Swapping side chains in a minibinder against a cyanobacterial protein

The target is a carboxypeptidase regulatory-like domain-containing protein from Cyanophyceae, possibly just one domain of it.

Target sequence: MDRYLSSLSLLGIVFVSAQSPEPDTMTFCTPSIEPAITVTISDAQTNLPLEAKVVVQKQNFQEELQLSGVTPTGQFIYGGVFERPGVYTVSTSSDGYETSVLEKVEVTQGECHVLTRHLQVRLKPVKCN

Starting binder sequence: NEELPEFRIAIPFLGDKPFYFYFPAGEGGITREELKRRIEEYLENLKELIKKYPKKRTKRLYEIFYEALYEFFKKYFERQ

All structures and outcomes here are computed, with each predicted complex judged at its interface, and none is measured.

Q: Does swapping the binder's isoleucine 9 to alanine, alanine 10 to glycine, tyrosine 20 to methionine and tyrosine 53 to glutamate improve predicted binding?

A: No, it makes it far worse, and no reliable complex emerges. In the starting design, Tyr20 on the binder's second strand makes backbone hydrogen bonds with the target's Ser68 and Val70, while Tyr53, in a loop, rests against the target's Leu48 and Pro49. Ile9 and Ala10 have no lasting target contact, though trimming them could weaken the first strand. No single swap can be blamed. The starting design remains the template, the best so far and the basis for the next variant.

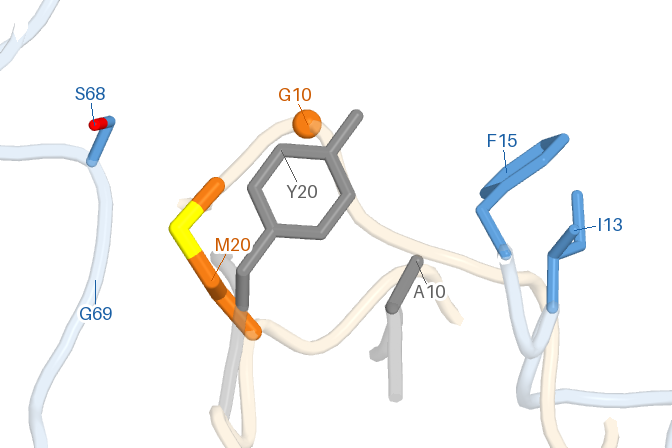
Tyrosine 20 to methionine and alanine 10 to glycine, overlaid on the template's pose near the target's Ser68 and Gly69, with old side chains gray, new ones orange and target residues blue. Here and below, any dashes link polar atoms that lie close in one sampled model; the text goes by what most predictions agree on, which may be fewer bonds.

Q: Should phenylalanine 65 to isoleucine be considered a downgrade from the template?

A: No, it is a predicted upgrade. On the binder's second helix, Phe65 touches the target's Val70 and Phe76, whereas Ile65 touches only Phe76. The lost contact does not explain the gain, but a smaller hydrophobic side chain may fit more comfortably here. Ile65 joins the template.

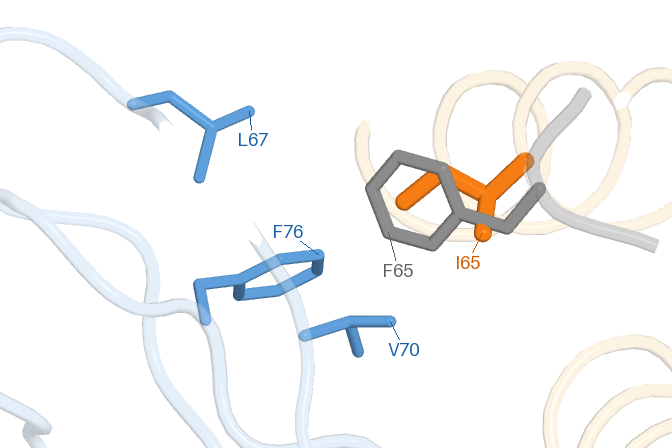
Phenylalanine 65 to isoleucine, beside the target's Leu67, Val70 and Phe76.

Q: If only better predicted binding counts, does a variant with alanine 10 to lysine, phenylalanine 19 to leucine, tyrosine 20 to threonine and tyrosine 42 to methionine qualify?

A: It qualifies; predicted binding goes up. Leu19 covers the same target stretch as Phe19, Leu67 through Val70, and Thr20 keeps the backbone bonds to Ser68 and Val70. On the first helix, Met42 still lies against the target's Val70, Thr71 and Pro72, without tyrosine's hydrogen bonding to the backbone there. Lys10, like alanine, makes no lasting contact. The binder shifts, and its Tyr53 stops packing against the target's Pro49. The gain belongs to the group, and all four swaps enter the template.

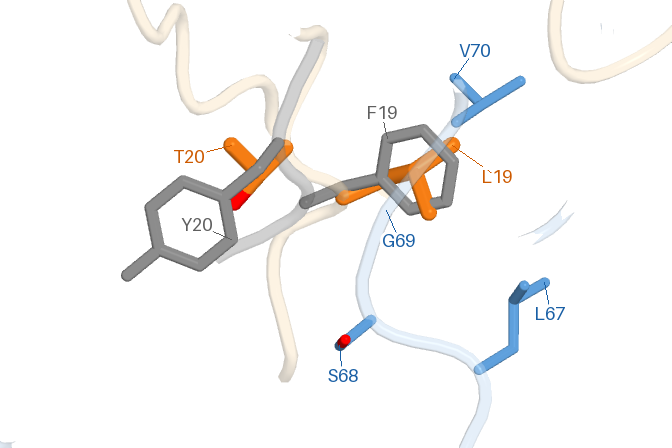
Phenylalanine 19 to leucine and tyrosine 20 to threonine, along the target's Leu67 to Val70.

Q: Is lysine 55 to histidine expected to make the binder stick better?

A: No, it makes predicted binding worse. The binder's Lys55 sits in a loop and only grazes the target's Asp95. His55 has no stable contact, and the binder changes position. A long, positive side chain may suit this acidic neighbor better than a shorter, mostly neutral ring, although so faint a contact is thin evidence. Lys55 stays.

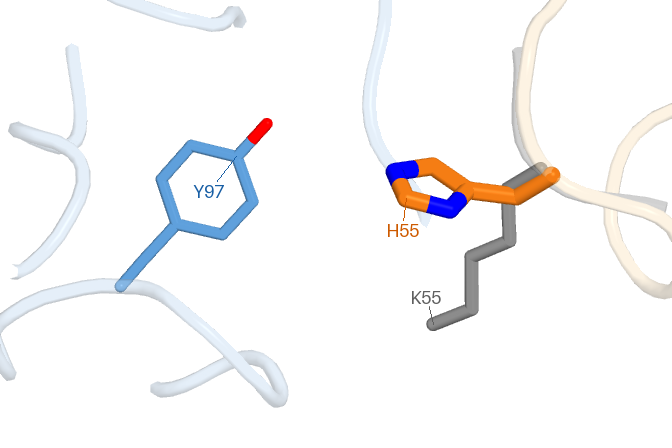
Lysine 55 to histidine near the target's Tyr97, with the old binder overlaid on the new pose.

Q: Is it a downgrade to swap arginine 8 to valine, tyrosine 22 to methionine, proline 54 to glutamate and leucine 61 to tyrosine?

A: Yes, a large predicted downgrade, with no trustworthy placement of the binder. In the template, Arg8 brushes the target's Glu34, Tyr22 bonds to Val70 through the backbone and leans on Ile77, Pro54 meets Leu48, and Leu61 sits against Glu51 and Phe76. The swaps disturb both strands, a loop and a helix, so the cause cannot be localized. None is kept.

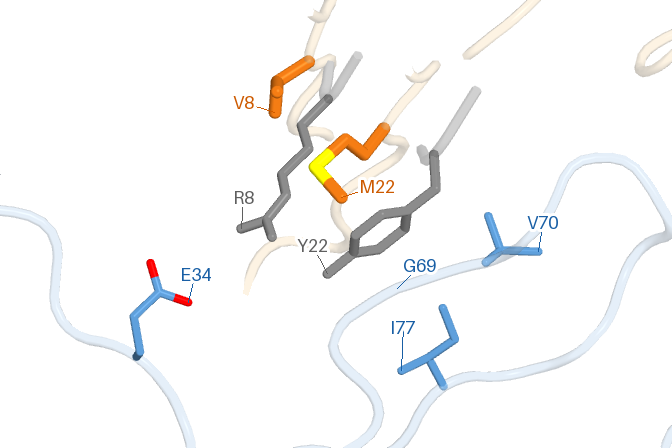
Tyrosine 22 to methionine and arginine 8 to valine, overlaid on the template's pose near the target's Glu34, Val70 and Ile77.

Q: Would phenylalanine 23 to methionine, leucine 49 to tyrosine, proline 54 to alanine and lysine 55 to arginine together qualify as an improvement?

A: They would not; predicted binding drops sharply and the complex becomes uncertain. The template's Phe23 rests on the target's Pro72 and its Pro54 on Leu48. Its Leu49 only skims the target's Thr73 and Gly74, as Lys55 does Asp95. Losing proline's rigidity or crowding position 49 might hurt, but neither is tested alone. The template stands.

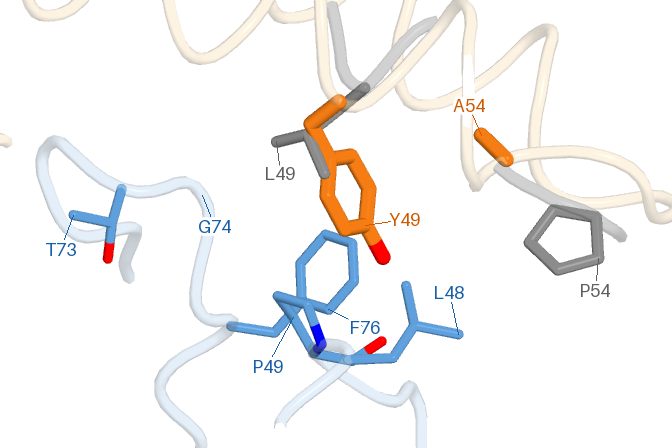
Leucine 49 to tyrosine and proline 54 to alanine, overlaid on the template's pose near the target's Leu48, Pro49, Thr73 and Gly74.

Q: Does arginine 57 to lysine tighten the modelled binding?

A: No, it stays roughly where it was. At this position on the binder's second helix, either side chain makes only glancing contact with the target's Glu51. Both are long and positive, which probably makes them interchangeable at such a marginal site. The template keeps Arg57.

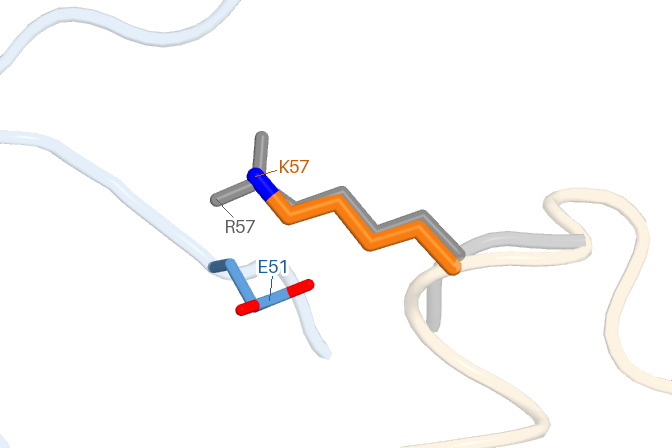
Arginine 57 to lysine, next to the target's Glu51.

Q: Does leucine 19 to phenylalanine count as a step down from the template?

A: Yes, a predicted step down. Restoring the original ring preserves contact with the target's Leu67 through Val70, but the binder settles differently. The contacts alone do not explain the loss; leucine may simply fit this strand surface with less crowding. This reversal isolates one of the earlier grouped swaps and supports keeping Leu19.

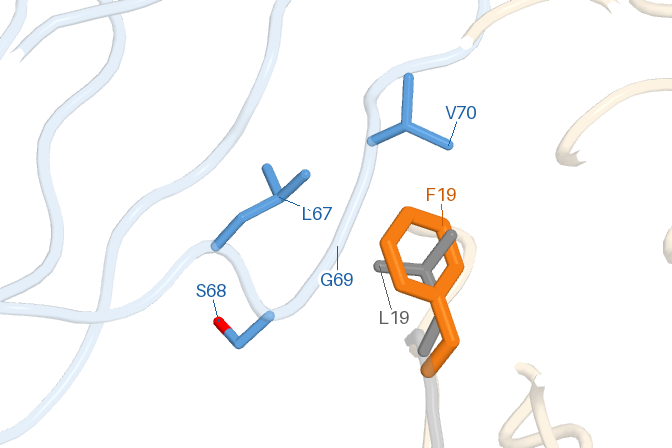
Leucine 19 to phenylalanine along the target's Leu67 to Val70, with the old binder overlaid on the new pose.

Q: With budget only for improvements, does tyrosine 22 to aspartate make the cut?

A: It doesn't; computed binding goes down. The binder's Tyr22 pairs with the backbone of the target's Val70 and lays its side chain on Ile77, and Asp22 sustains neither interaction. Aspartate is short, charged and poorly suited to strands, which could explain both losses. A new contact between the binder's Leu49 and the target's Pro49 does not compensate. Tyr22 remains.

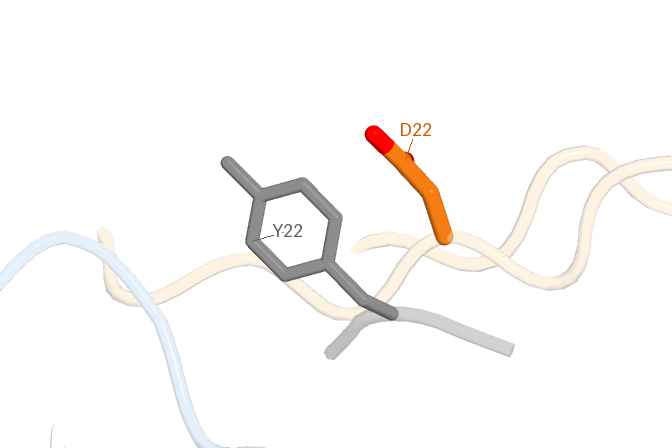
Tyrosine 22 to aspartate, with the old binder overlaid on the new pose and no target residue close enough to draw.

Q: Does the binder hold on better with leucine 19 to isoleucine, tyrosine 22 to glutamate, leucine 49 to histidine and arginine 57 to alanine?

A: No, predicted binding is much worse, and no dependable pose is found. The template's Leu19 and Tyr22 both lie along the target strand bearing Val70, while its Leu49 and Arg57 hardly reach the target. Another acid at position 22 is a plausible suspect after the aspartate result, but the other swaps may contribute. All are dropped.

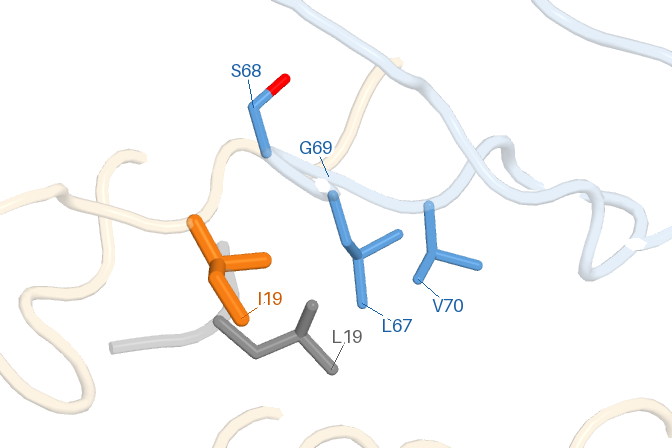
Leucine 19 to isoleucine, beside the target's Leu67 to Val70.

Q: Should we regard tyrosine 62 to histidine as a downgrade?

A: Yes, a severe one in the prediction, leaving the binder without a credible placement. From the second helix, Tyr62 hydrogen-bonds to the backbone of the target's Gly74 and presses against Gly74 and Phe76. Histidine is smaller and more polar, so it probably covers this patch poorly and may not reach the same backbone partner. Tyr62 is retained.

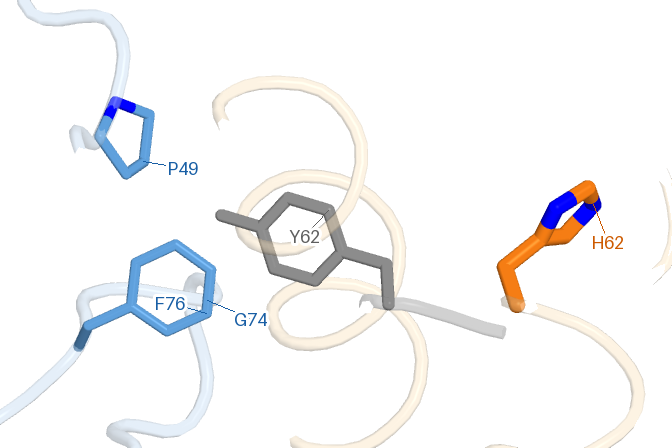
Tyrosine 62 to histidine, overlaid on the template's pose near the target's Pro49, Gly74 and Phe76.

Q: Does threonine 58 to asparagine qualify as a gain in binding?

A: It doesn't; predicted binding falls steeply. Thr58, on the second helix, hydrogen-bonds to the target's Glu51 and touches Phe76. Asn58 bonds to the backbone of Glu51 and loses Phe76. As the binder shifts, its Met42 leaves the target's Val70 and Thr71, and its Asn45 loses a bond to the backbone of Pro72. Fresh contacts with the target's Pro72, Gly74 and Ser94 do not rescue it. Threonine's compact pairing of hydroxyl and methyl seems to suit this partly polar site, and it stays.

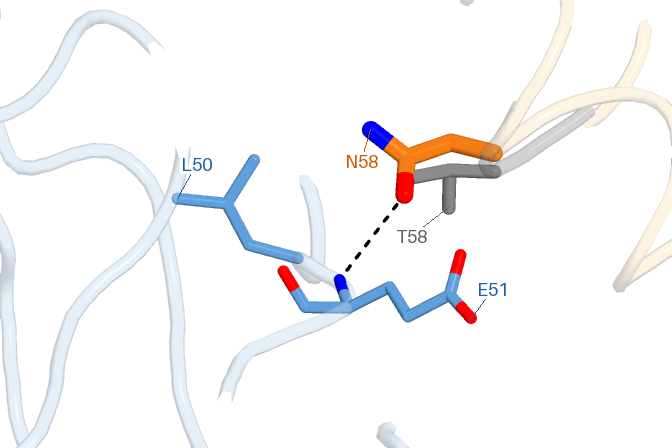
Threonine 58 to asparagine near the target's Leu50 and Glu51, with the old binder overlaid on the new pose.

Q: Will leucine 19 to lysine strengthen the predicted binding?

A: No, it weakens it. Lys19 still meets the target's Leu67 and Ser68 but gives up Gly69 and Val70, and the pose moves. A flexible, charged side chain is probably a poor cover for this largely nonpolar stretch. Along with the phenylalanine result, that points to a medium-sized hydrophobic residue, so Leu19 stays.

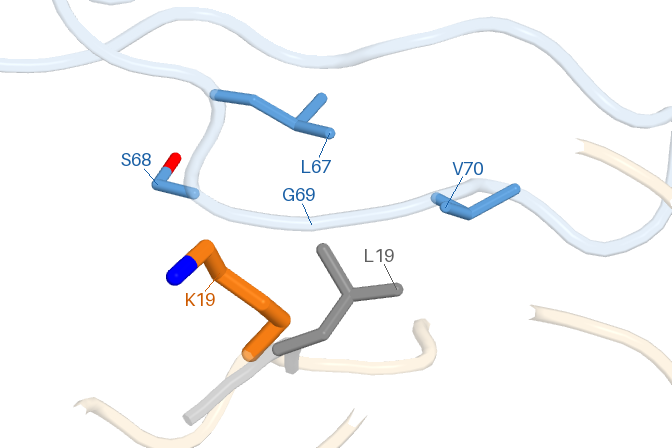
Leucine 19 to lysine, along the target's Leu67 to Val70.

Q: Is a variant with lysine 55 to glutamine, threonine 58 to valine, tyrosine 62 to phenylalanine and isoleucine 65 to valine a downgrade?

A: Yes, a major predicted downgrade, with no convincing complex. The swaps look mild, but the binder's Thr58, Tyr62 and Ile65 all contact the target's Phe76. Together the changes remove the hydroxyls able to bond with the target's Glu51 and Gly74, shorten a hydrophobic side chain and take away the charge near its Asp95. Their separate costs are unknown, and none is adopted.

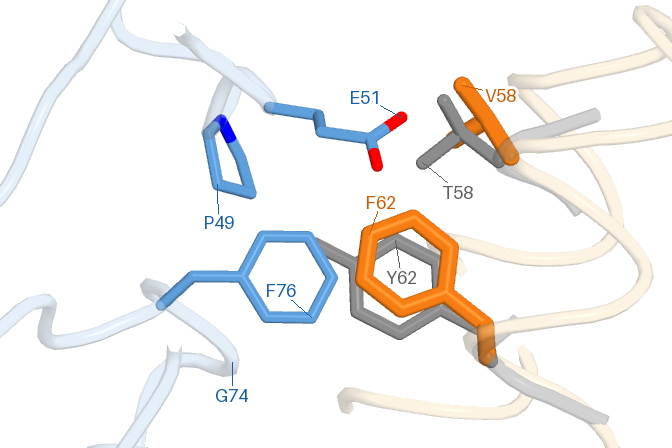
Tyrosine 62 to phenylalanine and threonine 58 to valine, near the target's Glu51, Gly74 and Phe76.

Q: If only stronger binders are worth making, does tyrosine 53 to methionine qualify?

A: It doesn't; expected binding declines. Met53 keeps the loop's contact with the target's Leu48 but loses tyrosine's hydrogen bond to the backbone of Pro49. The binder moves, its Met42 parting from the target's Val70 and Thr71 and its Asn45 from Pro72. Its Phe13 gains the target's Leu67, and its Lys55 gains a salt bridge to Glu51 and a bond to Ser94. These additions apparently matter less than the original anchors. Tyr53 stays.

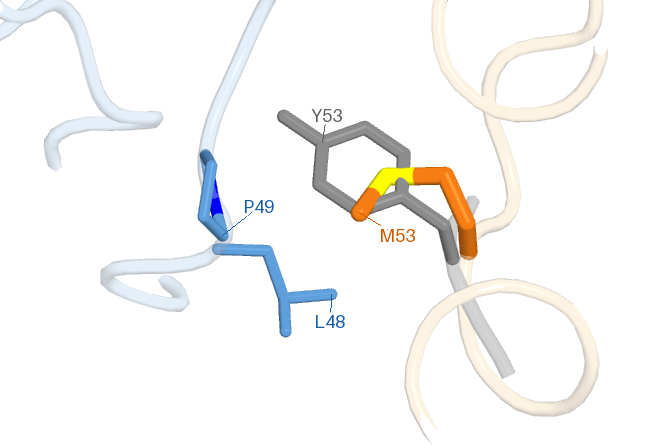
Tyrosine 53 to methionine near the target's Leu48 and Pro49, with the old binder overlaid on the new pose.

Q: Does threonine 20 to histidine help the binder stick?

A: No, predicted binding gets worse. His20 keeps the backbone pairing with the target's Ser68 and Val70 and even adds a hydrogen bond to the backbone of Ser68. The contacts do not account for the decline, though threonine's branched side chain may hold the strand in shape better. Thr20 remains.

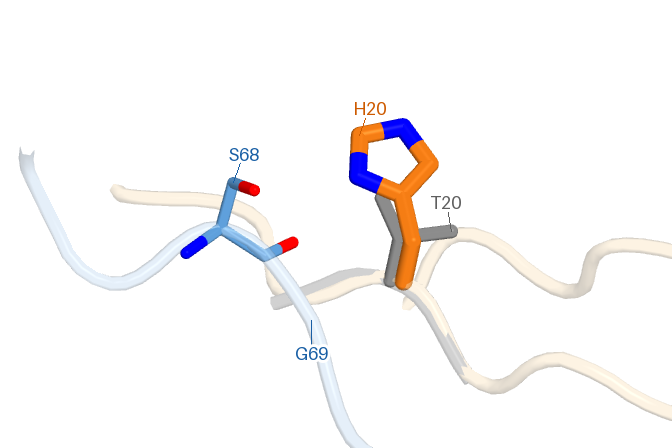
Threonine 20 to histidine, beside the target's Ser68 and Gly69.

Q: Do threonine 20 to isoleucine, glycine 26 to proline, tyrosine 62 to leucine and phenylalanine 73 to tyrosine add up to a downgrade?

A: No, the prediction is essentially a lateral move. Ile20, branched like threonine, preserves the backbone pairing. Leu62 holds the target's Phe76 but loses Gly74, and the binder's positions 26 and 73 form no lasting contacts before or after. In the shifted pose, the binder's Glu2 bonds to the target's Gln120 and its Leu4 meets Ile77 and His118, perhaps offsetting the loss. Tyr62 is thus replaceable in at least this combination, but the template is unchanged.

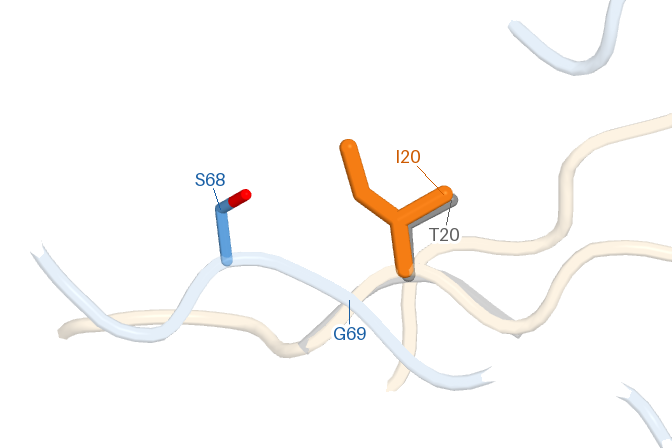
Threonine 20 to isoleucine near the target's Ser68 and Gly69, with the old binder overlaid on the new pose.

Q: Does combining glutamate 3 to glutamine, tyrosine 22 to aspartate, leucine 49 to lysine and threonine 58 to aspartate qualify as an improvement?

A: It doesn't; computed binding plunges and the pose is unresolved. The template's Glu3 only brushes the target's His118, and its Leu49 is similarly peripheral. Asp22 is already unfavorable alone, and Asp58 would put a negative charge beside the target's Glu51. Repulsion there might deepen the loss, though this variant cannot establish that. Nothing carries forward.

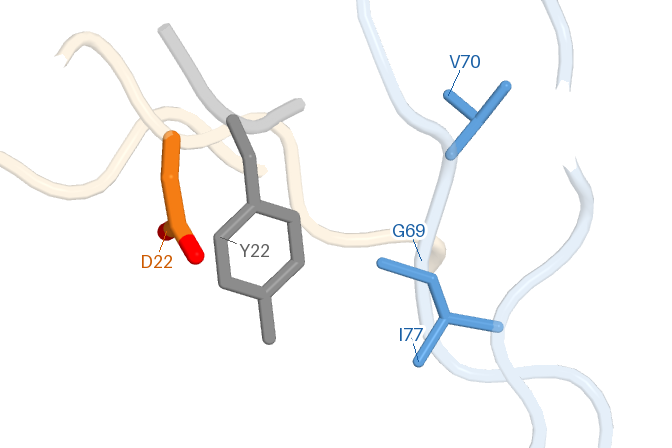
Tyrosine 22 to aspartate, overlaid on the template's pose near the target's Gly69, Val70 and Ile77.

Q: Does tyrosine 62 to serine give a better grip on the target?

A: No, predicted binding is far worse, with no reliable docking position. Serine keeps a hydroxyl but lacks the ring that carries it to the target's Gly74 and covers Phe76. Histidine also does badly, while leucine is tolerated in one combination, so hydrophobic bulk seems important. It is no guarantee, given the poor result for the group containing phenylalanine. Tyr62 stays.

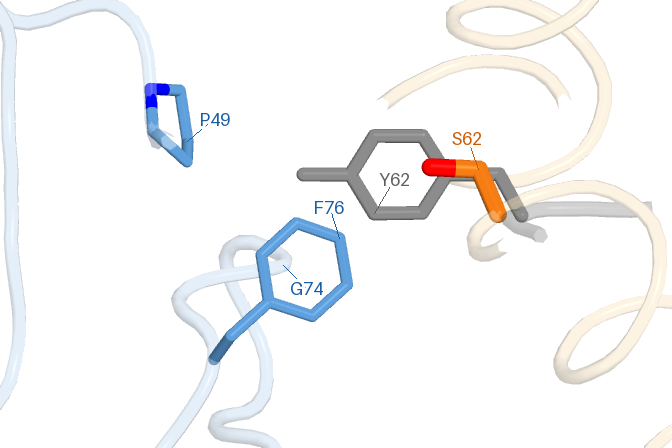
Tyrosine 62 to serine, overlaid on the template's pose near the target's Pro49, Gly74 and Phe76.

Q: Which design comes out best overall?

A: It is the template carrying Lys10, Leu19, Thr20, Met42 and Ile65. It is predicted to bind better than the starting design, and its interface is modelled with confidence.

Final binder sequence: NEELPEFRIKIPFLGDKPLTFYFPAGEGGITREELKRRIEEMLENLKELIKKYPKKRTKRLYEIIYEALYEFFKKYFERQ

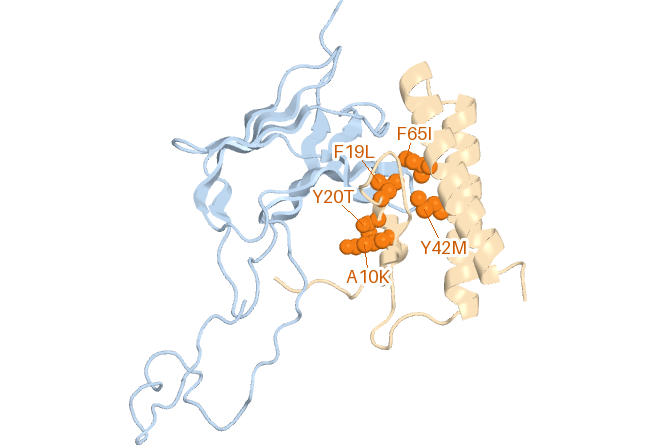
The whole final complex, with the target pale blue, the binder pale orange and side chains that differ from the start as orange spheres.

Q: What does this target want from a binder?

A: The predictions favor a strand paired with the backbone of the target's Ser68 and Val70 through binder positions 20 and 22. Leucine is preferred at 19, threonine over histidine at 20, and tyrosine at 22 to cover the target's Ile77. The binder's Phe21, Phe23, Met42 and Asn45 surround the target's Val70 to Pro72, though none is tested alone.

Around the target's Phe76, they favor a largely hydrophobic helix face: threonine at 58, which also bonds to Glu51, leucine at 61, tyrosine at 62 reaching Gly74, and isoleucine over phenylalanine at 65. In the binder's loop, Tyr53 and Pro54 hold the target's Leu48, with Tyr53 also bonding to the backbone of Pro49, and lysine does better than histidine at 55.

The predictions argue against lysine or phenylalanine at 19, aspartate at 22, methionine at 53, asparagine at 58, and smaller polar residues at 62. They favor preserving the fit of these anchors over collecting extra contacts.